The binder covers a surface of strands and loops on the bacterial peptide methionine sulfoxide reductase MsrB, where hydrophobic side chains lie beside polar and charged ones. It is a nanobody of 116 residues, numbered sequentially along the chain rather than by an antibody scheme. All structures and outcomes here are computed predictions, and real binding may differ.

Target sequence: MPRQDEAVAQDKSGDVEKVTIVEVASDGTTKGAVTVDKVVRTKEEWKERLTDEQYYVTREKGTERAFTGKYNKHYEDGVYKCIGCGTPLFASGTKYESGTGWPSFYEPVAEENIDEKMDLSYGMIRTEVLCKRCDAHLGHVFTDGPQPTGLRYCMNSASLDFEPEKKAPSEK

Starting binder: QLQLVESGGGLVQAGGSLRLSCTASGSVDEGGWFRQGPGKEREFVAYIRYIDDVTVYADSVKGRFTISRDNAKNTLYLQMNSLKSEDTAVYYCAANDKGNSEKQVWGKGTRVTVSS

Computed backbone of the complex, before any changes:
Amino acid sequence: MPRQDEAVAQDKSGDVEKVTIVEVASDGTTKGAVTVDKVVRTKEEWKERLTDEQYYVTREKGTERAFTGKYNKHYEDGVYKCIGCGTPLFASGTKYESGTGWPSFYEPVAEENIDEKMDLSYGMIRTEVLCKRCDAHLGHVFTDGPQPTGLRYCMNSASLDFEPEKKAPSEK
Amino acid sequence: QLQLVESGGGLVQAGGSLRLSCTASGSVDEGGWFRQGPGKEREFVAYIRYIDDVTVYADSVKGRFTISRDNAKNTLYLQMNSLKSEDTAVYYCAANDKGNSEKQVWGKGTRVTVSS
């Protein structure tokens, strides 16, 4: 997981851009909003830090093959973070089985932690979902999801890094 | 068989306003406006997601255009203020059928001409 103090590739031509994100505990509960440096790296720097598949998905807007991602059938308790910058994105409690072959969530941990942009690829209206902090392509959001939101955040496993929930020791 | 019909286009002086309407023949989950100027490729203008009213705008229209909807009338609107000559285009609405986000339908377009 990249650290904030090691993750910023600076052009030095101006001030480092800031963004607001929401931090969460490993159980998905909100710890509050913080202002942090945006994570900006060159293509070469990303290639050094990411596997070929992670780079293809997050930096070239690729889609992993359905039913092949490691989180497709993954339902452990915890938080899914951005593979590029570690920003928390989705909590396990919002993950559900969509039948699509990609990990699916009905809402993010915080809307502040993602961006949504129009994706007009293939002549369709789709809404691309990106990490707020590093602009990694994560996947798309659709309106055919379950209650309570009606939304399906259809994510690539290659864009995510799972942190298991840490339980307090021994509560009898 | 979802059908979309745009209306409200016309000739307007720079700095003026127009409101476009797009009436759908049935329920939709999300919709948007696109435009194609003379000799240009079609470009995105504005989008709205009906479930939560999230909106997205192209940078060139942000602050001047407002997308909205009226579910009771199956109608999508584009309020265009502070119009510029570069806004001259044929405006198209597009929408996805309710409950079928992969089925996109387009209208036939309405012309907007902004004169100096």
């Amino acid at each position: 997981m990249p650290r904030q103090d090691e993750a910023v590739a600076q052009d030095k031509s101006g001030d480092v851009e800031k963004v607001t994100i929401v931090e969460v505990a490993s159980d998905g509960t909100t710890k509050g909003a913080v202002t942090v440096d945006k994570v900006v790296r060159t293509k070469e720097e990303w290639k050094e830090r990411l596997t070929d598949e992670q780079y293809y998905v997050t930096r070239e807007k690729g889609t992993e093959r359905a039913f092949t991602g490691k989180y497709n059938k993954h339902y452990e308790d915890g938080v899914y973070k951005c593979i590029g910058c570690g920003t928390p994105l989705f909590a396990s409690g919002t993950k559900y089985e969509s039948g699509t072959g990609w990990p699916s969530f009905y809402e993010p941990v915080a809307e502040e932690n993602i961006d949504e942009k129009m994706d007009l690829s293939y002549g369709m209206i789709r809404t691309e979902v990106l990490c707020k902090r590093c602009d990694a392509h994560l996947g798309h959001v659709f309106t055919d999801g379950p209650q309570p939101t009606g939304l399906r955040y259809c994510m690539n496993s290659a864009s995510l890094d799972f942190e298991p929930e840490k339980k307090a020791p021994s509560e009898k | 068989q979802l059908q979309l019909v745009e209306s409200g286009g016309g000739l307007v002086q720079a700095g003026g306003s127009l409101r476009l309407s797009c009436t759908a023949s049935g329920s939709v989950d999300e919709g948007g406006w696109f435009r194609q100027g003379p000799g240009k490729e079609r470009e995105f203008v504005a989008y709205i997601r009906y479930i939560d009213d999230v909106t997205v705008y192209a940078d060139s229209v942000k602050g001047r255009f407002t997308i909205s909807r009226d579910n009771a009338k199956n109608t999508l609107y584009l309020q265009m203020n502070s119009l510029k000559s570069e806004d001259t285009a044929v405006y198209y609405c597009a929408a996805n059928d309710k409950g079928n986000s992969e089925k996109q339908v387009w209208g036939k377009g309405t012309r907007v001409t902004v004169s100096s």

At the start, binder residues F34, F44, Y47 and V56 cover a hydrophobic patch made of the target's M118, L120 and I125, and binder R49 forms a salt bridge with target E116. Each trial alters the incumbent, the best design so far, and is compared with it.

## Trial 1: S101G

Problem: Binder S101 only grazes target F142. Is S101G predicted to enhance binding?

Solution: Yes, it enhances predicted binding, and the variant becomes the incumbent. G101 makes no persistent contact, while binder E102 now lies near the like charge of target D144. These contacts do not explain the gain, though glycine may let the loop bend more easily.

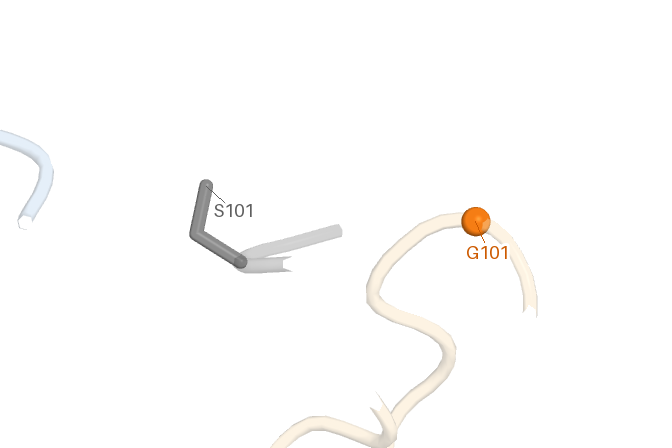
Close-up of S101G, with the old binder laid onto the new pose, the old side chain gray and the new residue orange; target residues, blue in the close-ups, are too distant to be drawn here. In every panel, a dashed line is a polar contact in that particular model; the text follows the consensus of the predictions, so the two can differ.

## Trial 2: D52M and E102M

Problem: Binder D52 brushes target L151, and binder E102 sits near target D144. State whether D52M with E102M is favourable or unfavourable for predicted binding.

Solution: Unfavourable in the model, so the incumbent stays. The variant cannot be placed reliably on the target, which leaves its contacts unknown. Neither replacement can be blamed separately.

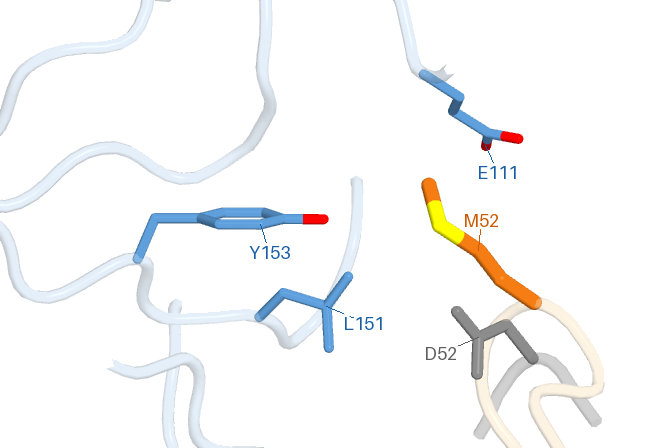
Close-up of D52M with target residues E111, L151 and Y153.

## Trial 3: K98I

Problem: Binder K98 makes a hydrogen bond to target T143. If the incumbent acquires K98I, which way is binding expected to move?

Solution: Sharply downward, by the prediction, and K98 is kept. No dependable arrangement of the complex emerges. Isoleucine's branched hydrocarbon side chain cannot form hydrogen bonds, so it may be a poor match for this polar spot.

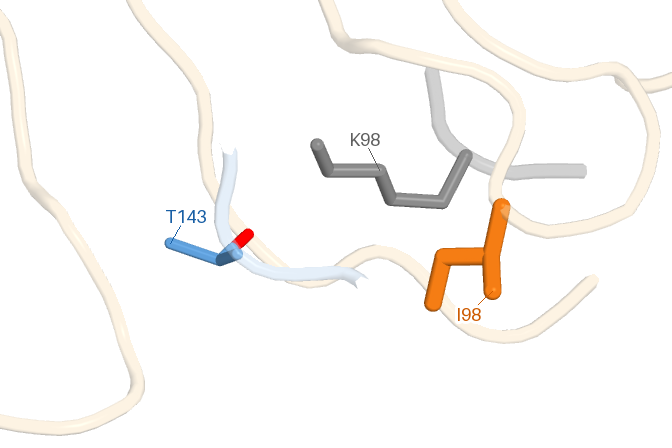
Close-up of K98I with target residue T143.

## Trial 4: I51R and G99N

Problem: Binder I51 rests against target G150 and L151, while binder G99 has no regular partner. Do I51R and G99N together leave predicted binding better or worse?

Solution: Far better in the model, and both replacements are carried forward. The binder shifts on the target. R51 forms a salt bridge with target E116, and N99 lightly touches target D144. Binder E30 now lies against target I125 and R126 and hydrogen-bonds to T127. Meanwhile binder R49 leaves target T143 and L151, and binder N96 loses a hydrogen bond to the backbone of target I125.

The new charge pair and the engagement of E30 plausibly outweigh the losses, but neither replacement is tested alone.

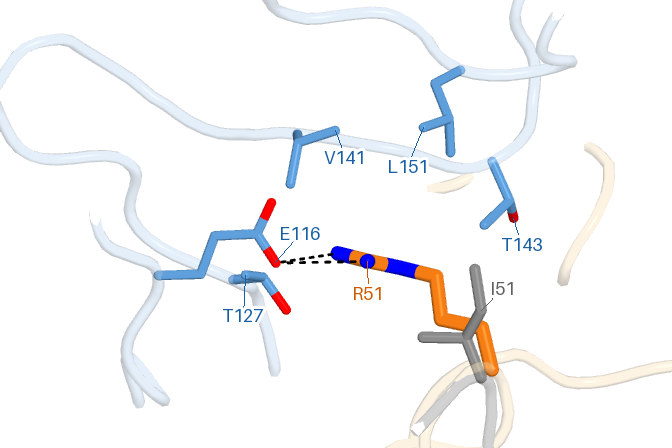
Close-up of I51R, with the old binder laid onto the new pose, showing target residues E116, T127, V141, T143 and L151.

## Trial 5: E102Q

Problem: In the new incumbent, binder E102 leans on target F142 and forms a salt bridge with R152. Assess whether E102Q is expected to make a better or a worse binder.

Solution: A much worse binder, as modelled, so E102 stays. Q102 contacts target F142 and D144, but the salt bridge is gone. Binder E30 also loses its hold on target I125, R126 and T127, although binder D29, N96 and Q104 gain hydrogen bonds. Glutamine is nearly the size of glutamate, which suggests that the charge matters.

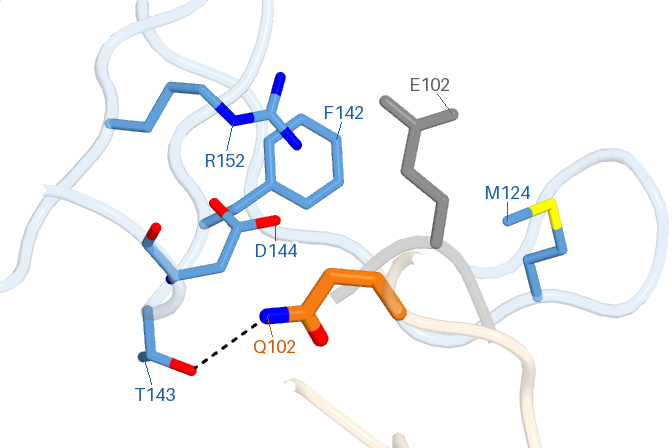
Close-up of E102Q with target residues including F142, D144 and R152.

## Trial 6: Y47Q and G101Y

Problem: Binder Y47 covers target M118 and I125, and the backbone of binder G101 now hydrogen-bonds to target D144. Does combining Y47Q and G101Y enhance predicted binding?

Solution: No, it greatly reduces predicted binding, and neither replacement is kept. The model gives no trustworthy placement from which to read contacts. Glutamine may be too polar for the hydrophobic patch, or tyrosine too bulky for the loop; this trial cannot separate the two.

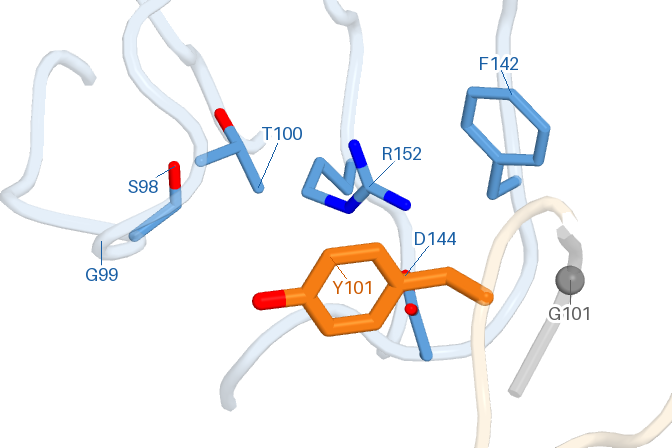
Close-up of G101Y with target residues including F142, D144 and R152.

## Trial 7: Y47A

Problem: The ring of binder Y47 lies against target M118 and I125. State whether Y47A is favourable or unfavourable for modelled binding.

Solution: Neither; the prediction looks neutral, and the incumbent keeps Y47. A47 still touches both target residues. Around it, binder F34 trades target L120 for G123, binder R49 gains contact with target M118 as binder F44 loses it, and binder N96 bonds to the backbone of target I125. The ring seems dispensable, perhaps because its neighbours adjust.

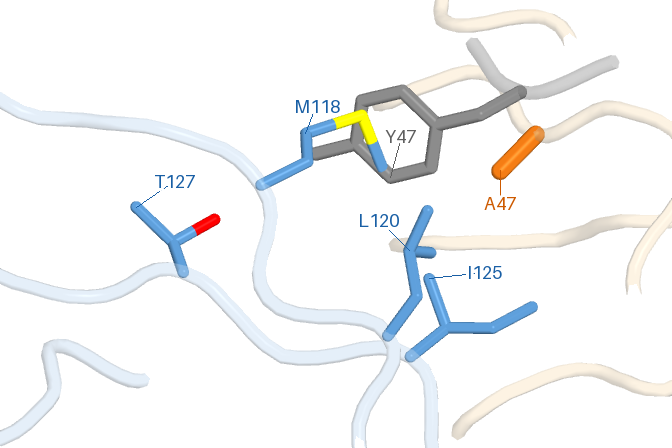
Close-up of Y47A with target residues M118, L120, I125 and T127.

## Trial 8: Q104M

Problem: Binder Q104 nestles against target M124 and I125 and hydrogen-bonds to the I125 backbone. Supposing the incumbent acquires Q104M, where does predicted binding move?

Solution: Steeply downward in the computation, so Q104 remains. The binder adopts a different pose, with M104 against target E116, K117 and M118 and a hydrogen bond joining its backbone to that of E116. Methionine lacks glutamine's amide, which probably helps to fix the incumbent's position.

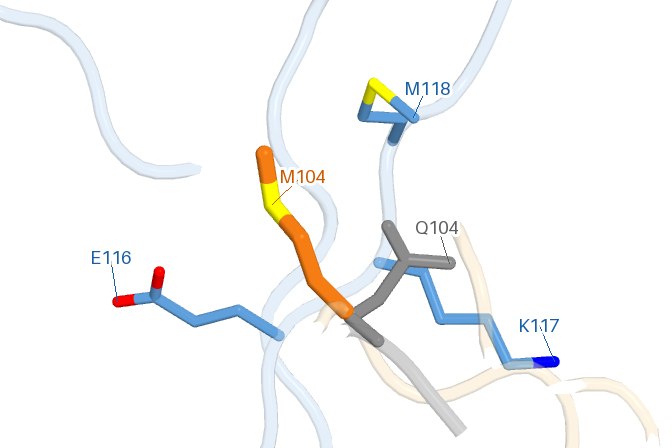
Close-up of Q104M, with the old binder laid onto the new pose, showing target residues E116, K117 and M118.

## Trial 9: E102D

Problem: Binder E102 contacts target F142 and pairs with R152. Tell me whether E102D leaves predicted binding better or worse than the incumbent's.

Solution: Far worse, the model predicts, and E102 is retained. The variant's placement is too uncertain to supply contacts. Aspartate keeps the charge but is one methylene shorter. Taken with E102Q, this suggests that the position needs both a negative charge and enough length to reach target R152.

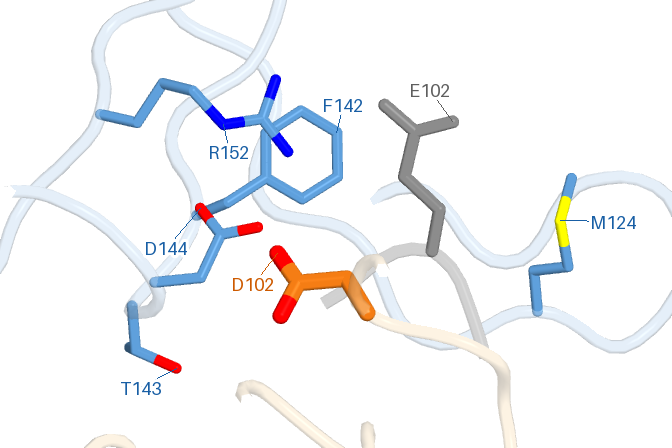
Close-up of E102D with target residues including F142, D144 and R152.

## Trial 10: G31Y

Problem: Binder G31 makes only glancing contact with target I125. Would you expect G31Y to give a better or a worse binder?

Solution: A worse binder, by prediction, so G31 stays. Despite its size, Y31 also just skims I125. Binder N96 and Q104 gain hydrogen bonds to the target backbone, but binder F34 loses target L120. The ring may disturb nearby packing while adding little of its own.

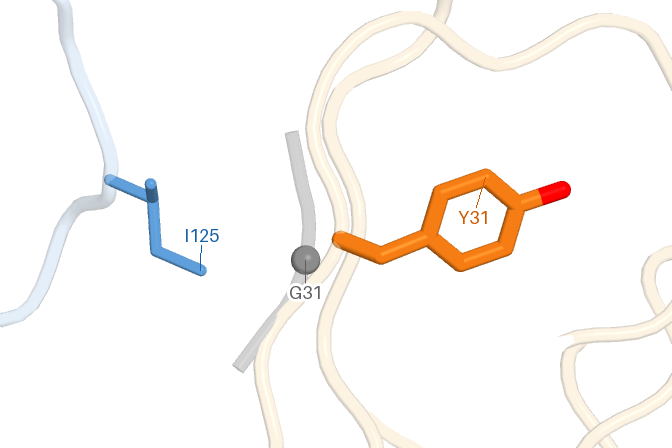
Close-up of G31Y with target residue I125.

## Trial 11: K98L

Problem: Binder K98 now hydrogen-bonds through its backbone to target T143. Does K98L enhance computed binding?

Solution: No, computed binding falls a long way, and the incumbent stands. L98 only brushes target T143 and D144. Binder G101 loses its bond to target D144, and binder E102 comes near that residue's like charge, although binder D29 and N96 gain hydrogen bonds. Since isoleucine also fares badly, a hydrophobic side chain here may unsettle the loop that presents these backbone groups.

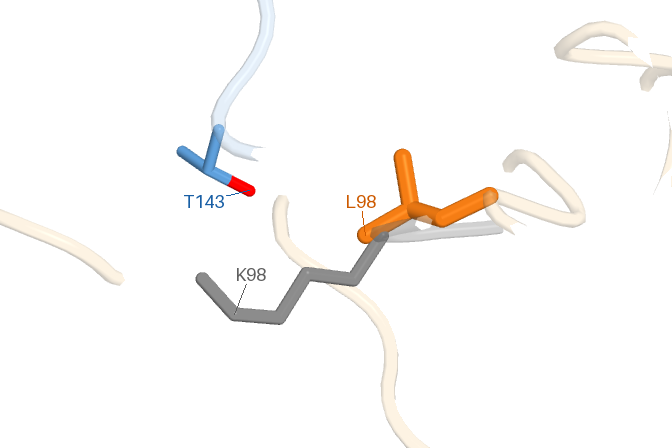
Close-up of K98L, with the old binder laid onto the new pose, showing target residue T143.

## Trial 12: N96Q

Problem: Binder N96 is scarcely in contact with target I125. State whether N96Q is favourable or unfavourable for predicted binding.

Solution: Unfavourable as modelled, and N96 is kept. Q96 hydrogen-bonds to the backbone of target I125, and binder Q104 to that of target G123. Binder E30 gains packing against target T127 but loses I125. The contacts do not clearly explain the decline, and they show that added hydrogen bonds need not improve a design.

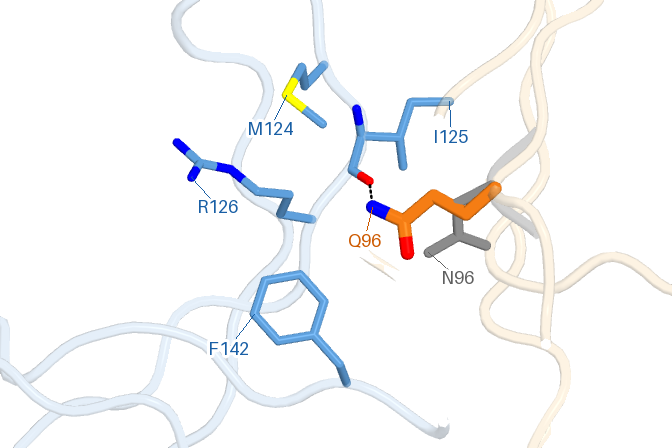
Close-up of N96Q with target residues M124, I125, R126 and F142.

## Trial 13: Q104V

Problem: Binder Q104 touches target M124 and I125 and bonds to the latter's backbone. Were the incumbent to acquire Q104V, which way would modelled binding go?

Solution: Far downward, the prediction indicates, so the replacement is dropped. The model settles on no reliable complex. Valine is short and, like methionine, has no amide. Both results point to the value of glutamine's hydrogen bond to the target backbone.

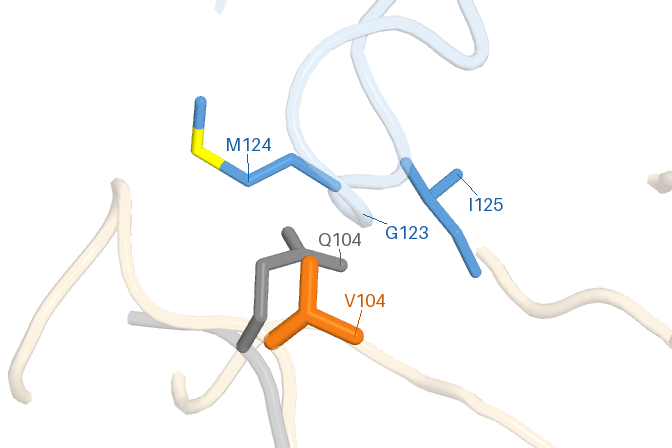
Close-up of Q104V with target residues G123, M124 and I125.

## Trial 14: D29G

Problem: Binder D29 rests against target T143. Tell me whether D29G leaves expected binding better or worse.

Solution: Better in the prediction, and the variant becomes the incumbent. G29 only grazes T143, while binder N96 gains a hydrogen bond to the backbone of target I125. That bond also appears in poorer variants, so it is unlikely to be the whole explanation. Greater flexibility, or the removal of a charge, may help the loop settle.

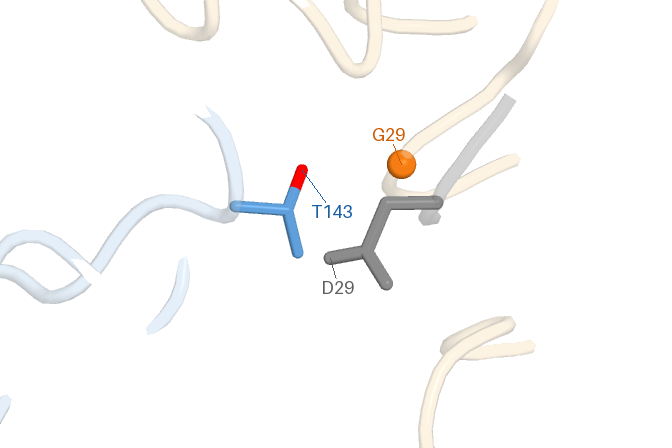
Close-up of D29G with target residue T143.

## Trial 15: E30L

Problem: Binder E30 lies along target I125 and R126 and hydrogen-bonds to both the backbone and side chain of T127. Assess whether E30L is predicted to make a better or a worse binder.

Solution: A far worse binder in the model, so E30 stays. The variant has no convincing position on the target. Leucine could offer hydrophobic contact, but its side chain cannot make the bonds to T127, a likely reason for the loss.

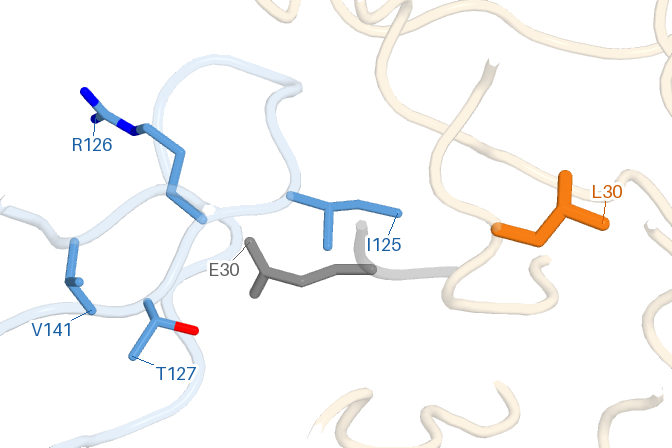
Close-up of E30L, with the variant laid onto the earlier design's pose, showing target residues I125, R126, T127 and V141.

## What the target asks of a binder

The best design of the series carries D29G, I51R, G99N and S101G. It is predicted to bind far better than the start, with a confidently modelled interface.

Final binder: QLQLVESGGGLVQAGGSLRLSCTASGSVGEGGWFRQGPGKEREFVAYIRYRDDVTVYADSVKGRFTISRDNAKNTLYLQMNSLKSEDTAVYYCAANDKNNGEKQVWGKGTRVTVSS

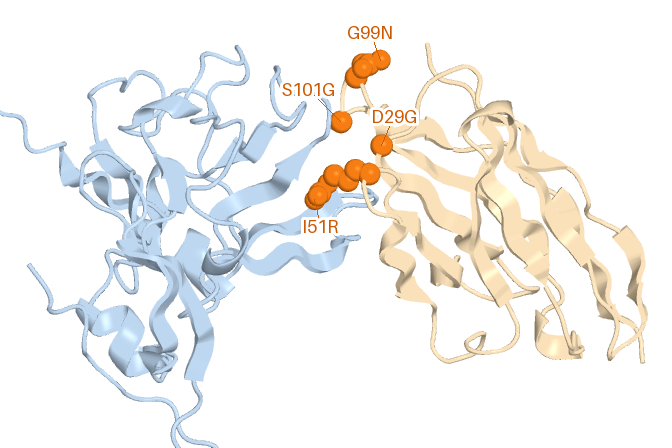
The whole final complex, with the target pale blue, the binder pale orange and the side chains that differ from the start shown as orange spheres.

The predictions favour a hydrophobic centre with closely matched polar groups around it. Binder F34, F44, Y47 and V56 cover target M118, L120 and I125, although alanine serves about equally well at binder position 47. Binder R49 and R51 supply positive charge to target E116, with the caveat that I51R is tested only alongside G99N.

Single replacements give the clearest preferences: glutamate at binder position 102 to reach target R152, glutamate at 30 to bond with target T127, and glutamine at 104 to bond with the backbone of target I125. Lysine is favoured at binder position 98, whose backbone meets target T143 and D144. Among the residues compared, glycine does best at binder positions 29, 31 and 101, and asparagine at 96.

The predictions argue against hydrophobic replacements at binder positions 30, 98 and 104, a shorter or uncharged side chain at 102, a bulky ring at 31 and a longer amide at 96.